Designing a nanobody against an OmpA-like domain

The target is an OmpA-like domain-containing protein from the Bacteroidota/Chlorobiota group.

Target sequence: MRFIKNVRIAKGGVKYYDRVMQDGKIIANGIRFDVGKTTLKPESMGPINKIYKLMNKKPDLKFSVEGHTDSDGNDAANQTLSEGRAKVVMDKLVEMGISKDRLNSKGWGESKPIAGNDTPEGKANNRRVEFVLVK

Starting nanobody, numbered sequentially like the target rather than by an antibody scheme: QVQLQESGGGLEQPGGSLRLSCATSGVIFSEVLLGWYRQAPGKQRELVATFSVLIGPMYADFVEGRFTISRDNAKNTVYLQMNGLRPEDTAVYYCHADPLYIVDDDDEDYWGQGTQVTVSS

Backbone model:
């Protein structure tokens, strides 16, 4: 996943550490799941590996892994789905070797959109995992 | 310097088999996420299989048990055994290595040049 707001400084803009220090979080749109499930799609390992590398390079970083859905479906079901998805991503990082005390997980269902839910593009942007810095 | 070079592609019949090879240099297999990707004309590059010592192999759903990623550490080579080939497997196949650790603030991954697989319809 890349941030492309200012192409002239793309290298600085794609560094996750700078993103974390500036925004307090990383949005990892490339983490994908089977529809309506918590099963990670294999292409998610690239984005997950980027977080893994960051956490190894910066051992003081701790994250809340936070799941989000679009507004389709039932609110309670979306809450449960987002919680499960966040936990699966957290569990994958622990399996890879990140200490459990550096991670927690939380789901938000559809309650924190970052785009409109009235277009397919907006819904796709809302279906995401965030890594929120824990201070 | 990391280098990846694929070989073993070619023309095959439906149901046939191919074994793709990726010769590597400068790669320590215990320190990378290894992968095979493919790209058909007019489509986006997609993951086929990935492997690391941390999590083992994972495969895209379309593989349906037909392909196997493996490695030979002594030969510095990554393989993709492709069985039960279908016309929709026609694509350029790329070898990929993504380091598991940042060494010198270098967060780059590495790609081969690709090898063409064509399955007749």

All structures and binding effects described here are predicted by computation, and none has been measured.

What do Leu33Ile, Ile55Tyr and Asp105Arg do to the starting nanobody? The mutant is expected to be a far weaker binder, so the starting design remains the incumbent, the best so far. Originally, Leu33 in CDR1 and Ile55 in CDR2 rest against target Met45, while Asp105 in CDR3 forms a salt bridge with target Lys57. The mutant cannot be placed reliably. Repulsion from Lys57 and a poorer fit around Met45 are both plausible causes.

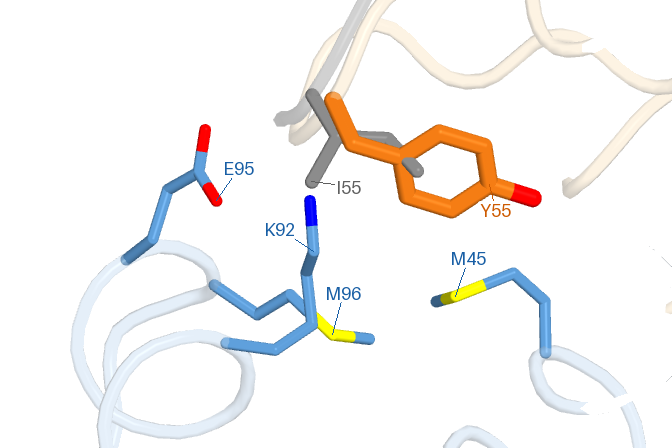
Ile55Tyr, with the old side chain gray, the new one orange, and target Met45, Lys92, Glu95 and Met96 blue. Each close-up shows one of several predicted models, with close polar atoms joined by dashes; the text goes by what most predictions agree on, which may be fewer bonds.

How does the nanobody fare with Leu54Phe and Glu108Tyr? The modelled interface deteriorates sharply, and the pair is dropped. Binder Leu54, in CDR2, lies against target Tyr52 and Met96, whereas Glu108, in CDR3, has no steady partner. With no dependable arrangement for the mutant, the contacts do not explain the loss.

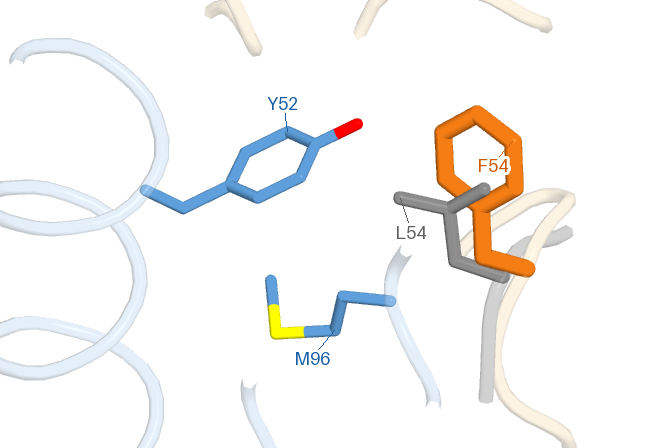
Leu54Phe laid onto the incumbent's pose, with target Tyr52 and Met96.

What happens when Glu108Tyr comes with Ile102Leu? This mutant is a better predicted binder and becomes the incumbent. In CDR3, Leu102 keeps isoleucine's contacts with target Lys53 and Lys57, and Tyr108 now leans on target Arg8. An aromatic ring can lie favorably against arginine, which may help, although the binder also shifts on the target and neither substitution is tested alone.

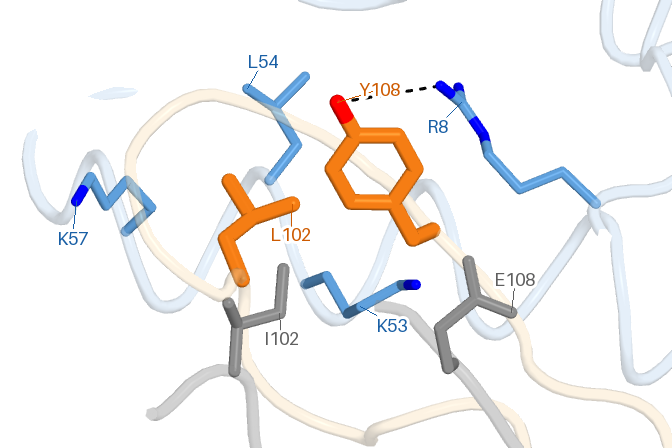
Ile102Leu and Glu108Tyr, with target Arg8, Lys53, Leu54 and Lys57.

What follows from Tyr101Arg and Asp109Tyr in CDR3? Together they are predicted to be very harmful, and the incumbent stays. Binder Tyr101 only grazes target Tyr52, Lys53 and Asn56, but Asp109 lies against target Lys11 in a salt bridge. The mutant's placement is uncertain. Removing an acid and adding a base probably suits this lysine-rich surface poorly.

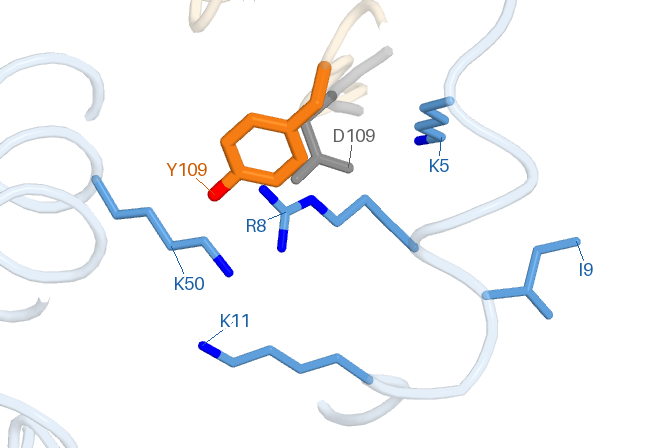
Asp109Tyr, with target Lys5, Arg8, Ile9, Lys11 and Lys50.

And Asp107Glu with Asp109Arg? The result is a much poorer predicted binder, which is set aside. In the incumbent's CDR3, Asp107 forms salt bridges with target Lys50 and Lys53, and Asp109 with target Lys11. No trustworthy complex emerges afterward. Glutamate keeps the charge but reaches farther, while arginine reverses it, so either could upset these pairings.

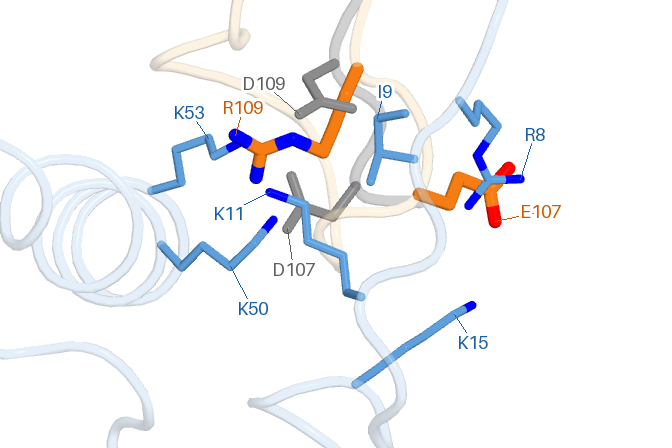
Asp107Glu and Asp109Arg laid onto the incumbent's pose, with target Arg8, Lys11, Lys50 and Lys53.

What is the effect of Ile55Thr, Leu100Ser and Tyr110Arg? The modelled interface deteriorates greatly, and none is kept. Binder Ile55 by now sits against target Lys92, Glu95 and Met96. In CDR3, Leu100 brushes the target helix around Tyr52, and Tyr110 brushes target Val7. All three replacements are more polar, so lost hydrophobic surface may be why the mutant finds no clear position.

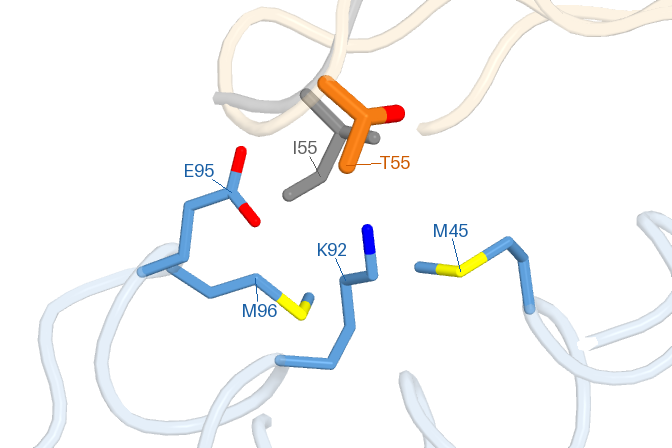
Ile55Thr laid onto the incumbent's pose, with target Met45, Lys92, Glu95 and Met96.

How do Ser52Asn, Leu54Phe and Gly56Lys in CDR2 compare? The mutant is expected to be a stronger binder, and all three carry forward. Binder Asn52 lightly touches target Met96, where serine had no steady contact. Phe54 keeps leucine's contact with Met96 but loses target Tyr52, and binder position 56 still has no partner. Elsewhere, binder Leu33 gains target Asn49 and binder Thr50 gains target Met45, suggesting that the benefit comes partly from how the surrounding surface settles. Leu54Phe appeared earlier in a rejected mutant, so its context seems to matter.

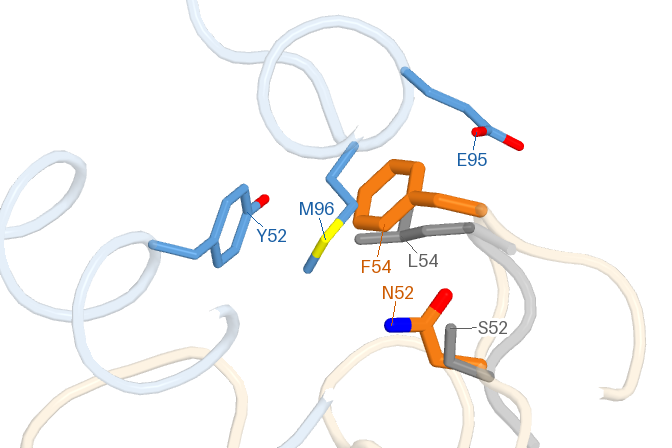
Leu54Phe and Ser52Asn, with target Tyr52, Glu95 and Met96.

What about Pro99Tyr and Tyr101Thr? This CDR3 pair is predicted to be highly harmful and is discarded. Binder Pro99 makes backbone hydrogen bonds to target Asn49 and Lys53, while Tyr101 just skims Lys53. The mutant has no well-defined binding position. Proline restricts the backbone, and its loss may loosen a loop shape that presents those bonds.

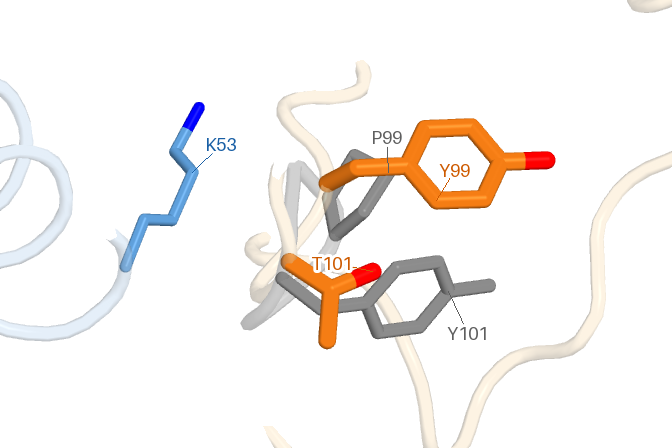
Pro99Tyr and Tyr101Thr, with target Lys53.

Where do Phe29Leu and Asp104Gly lead? The modelled interface improves greatly, giving a new incumbent. Position 29 in CDR1 has no steady target contact before or after. In CDR3, Asp104 only grazed target Lys15, whereas Gly104 makes a backbone hydrogen bond to target Lys57. Binder Thr50 also gains target Pro42. Glycine may permit a turn that brings the backbone within reach, though an indirect contribution from Leu29 cannot be excluded.

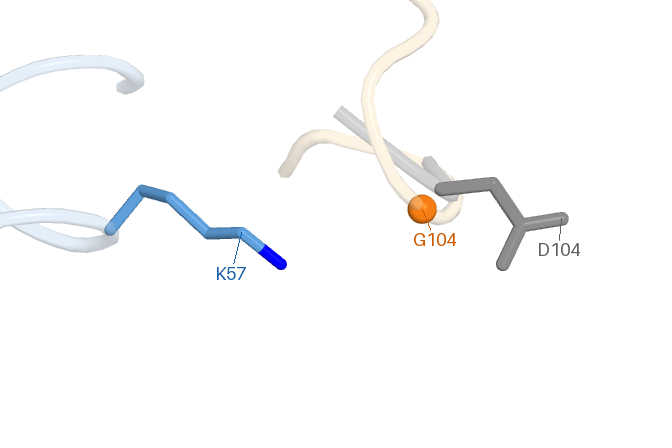
Asp104Gly, with target Lys57.

What comes of Asp106Tyr and Asp109Lys? The pair is predicted to be harmless but no real advance, so the incumbent is retained. Both CDR3 aspartates now touch the target only lightly. In their place, Tyr106 rests on target Ile9 and Lys11, and Lys109 bonds backbone to backbone with target Arg8, as binder Asp107 newly does with target Ala10. However, Lys109 also brings positive charge near target Lys53, which may cancel these gains.

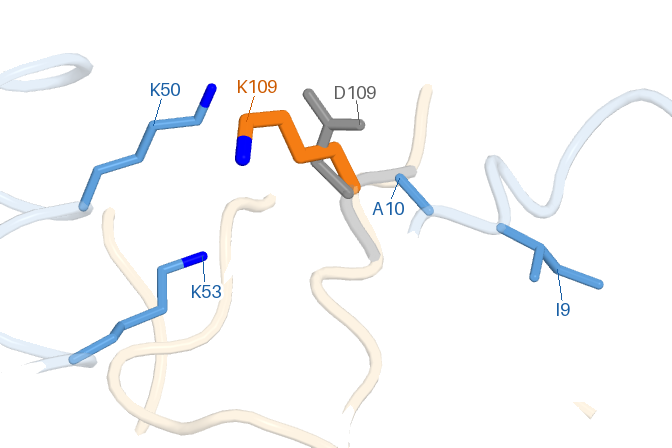
Asp109Lys, with target Ile9, Ala10, Lys50 and Lys53.

How does the incumbent respond to Thr50Ser, Asp107Trp and Tyr108Leu? The mutant is a far poorer predicted binder and is not kept. In CDR2, Ser50 scarcely reaches target Pro42 and Met45, which threonine sat against. Trp107 lies along target Lys50, Lys53 and Leu54 but forfeits aspartate's salt bridges. Leu108 trades tyrosine's contact with target Arg8 for glancing ones with Ala10 and Lys53. The added bulk apparently cannot make up for the lost charge pairing and fit.

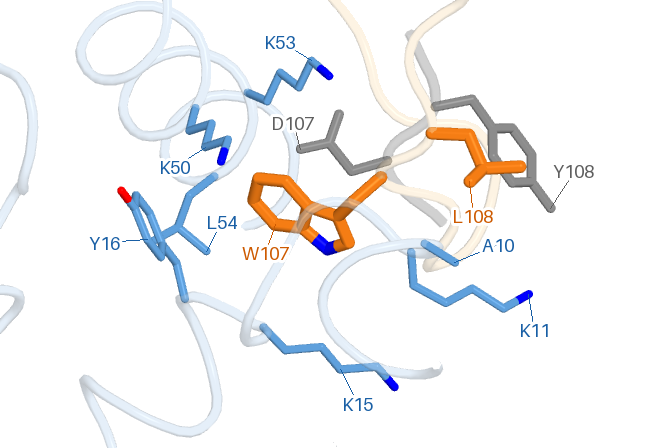
Asp107Trp and Tyr108Leu, with target Ala10, Lys50, Lys53 and Leu54.

What do Asn52Asp and Ile55Phe bring to CDR2? This mutant is expected to be a much weaker binder, leaving the incumbent in place. Binder Asn52 skims target Met96, and Ile55 fits against target Met45 and Glu95. The new contacts cannot be modelled with confidence. A ring may fit isoleucine's space poorly, or the added acid may be unwelcome near Glu95.

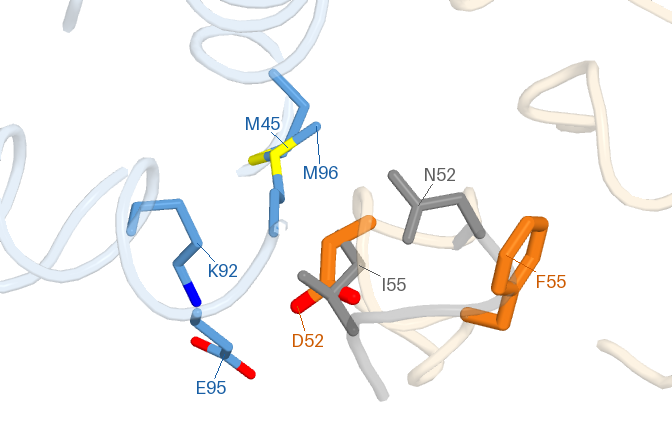
Ile55Phe and Asn52Asp laid onto the incumbent's pose, with target Met45, Lys92, Glu95 and Met96.

What if CDR3 takes Pro99Val and Asp105Tyr? The modelled interface deteriorates severely, and both are dropped. Binder Pro99 has its backbone bonds to target Asn49 and Lys53, and Asp105 now lies against target Val14. As with the previous replacement of this proline, no reliable complex results. That fits a role in shaping the loop, though Tyr105 could also be responsible.

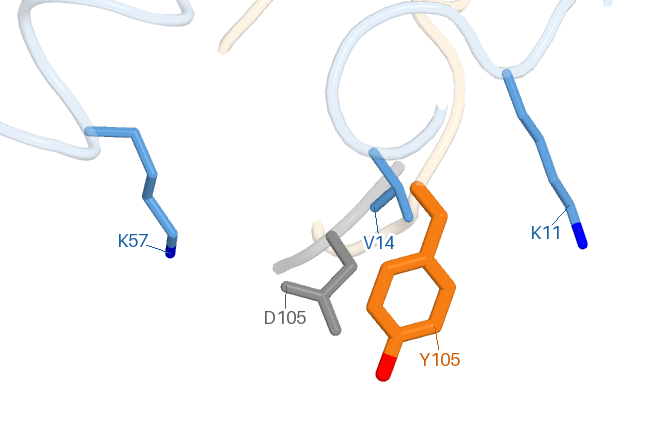
Asp105Tyr laid onto the incumbent's pose, with target Lys11, Val14 and Lys57.

How do Asn52Tyr and Asp105Ser turn out? They are predicted to be strongly harmful, so nothing carries forward. The old contacts look modest, with binder Asn52 brushing target Met96 and Asp105 against target Val14. They do not readily explain so large a loss, and the mutant's position is too uncertain to say more.

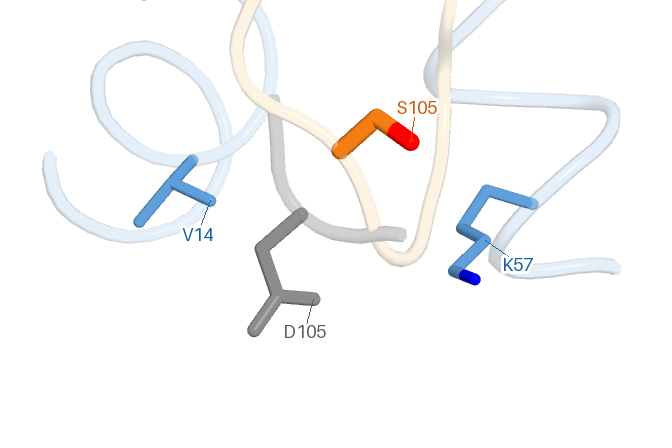
Asp105Ser laid onto the incumbent's pose, with target Val14 and Lys57.

What changes with Leu100Phe and Val103Arg in CDR3? The pair is predicted to be helpful, and the mutant becomes the incumbent. Phe100 keeps leucine's contact with target Tyr52 and adds a backbone hydrogen bond to target Asn56. Position 103 has no steady partner either way. Binder Asp98 and Asp107 gain backbone bonds to target Asn49 and Ala10, respectively. Contact between the aromatic rings may seat the loop better, although Arg103 could contribute indirectly.

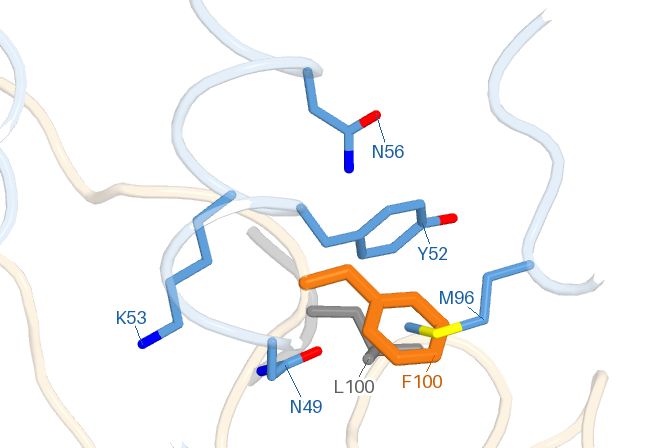
Leu100Phe, with target Asn49, Tyr52, Lys53, Asn56 and Met96.

What results from Met58Trp, Asp106Val and Asp107Gln? The mutant is a much poorer predicted binder, and the incumbent stands. Met58 in CDR2 nestles among target Leu40, Pro42 and Met45. In CDR3, Asp106 only grazes target Ala10, but Asp107 bonds to that residue's backbone and forms salt bridges with target Lys50 and Lys53. The mutant lacks a dependable placement, perhaps because neutral glutamate cannot keep those bridges or because tryptophan crowds methionine's site.

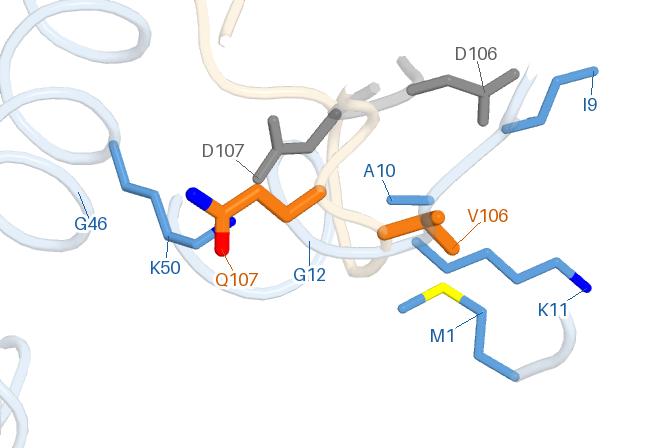
Asp107Gln and Asp106Val laid onto the incumbent's pose, with target Ala10, Lys11, Gly12 and Lys50.

Which design comes out best overall? It carries Phe29Leu, Ser52Asn, Leu54Phe, Gly56Lys, Leu100Phe, Ile102Leu, Val103Arg, Asp104Gly and Glu108Tyr. It is expected to be a far stronger binder than the start, and its interface is modelled with confidence.

Final sequence: QVQLQESGGGLEQPGGSLRLSCATSGVILSEVLLGWYRQAPGKQRELVATFNVFIKPMYADFVEGRFTISRDNAKNTVYLQMNGLRPEDTAVYYCHADPFYLRGDDDYDYWGQGTQVTVSS

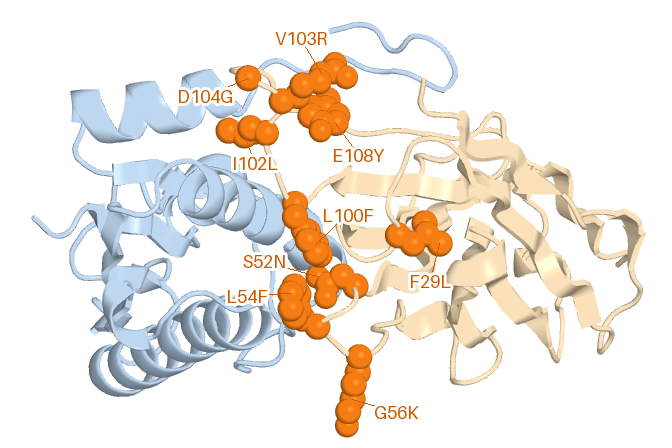
The final complex, with the target pale blue, the binder pale orange and side chains that differ from the start as orange spheres.

What, then, does this target want from a binder? The predictions favor nonpolar contact with target Pro42, Met45 and Met96, supplied by binder Leu33, Leu47, Thr50, Phe54, Ile55 and Met58. They also favor acids facing the target's bases: binder Asp107 with Lys50 and Lys53, Asp98 with Lys53, and Asp61 with Lys41. Binder Asp109 pairs with target Arg8 in the final model, though an earlier design tolerates its replacement.

In CDR3, the favored pattern is proline at 99, an aromatic ring at 100 against target Tyr52, leucine at 102 along target Lys53 and Lys57, glycine at 104, and tyrosine at 108, which ends up against target Ile9. Backbone bonds from binder Asp105, Asp107 and framework Trp111 to target Val14, Ala10 and Asn6, respectively, extend the interface.

The predictions argue against disturbing binder Ile55, Pro99, Tyr101, Asp105 or Asp107, since every mutant altering one of them fares far worse, and they suggest caution with positive charge facing the target's lysines. Because the substitutions always come in groups, these preferences for individual positions remain inferences.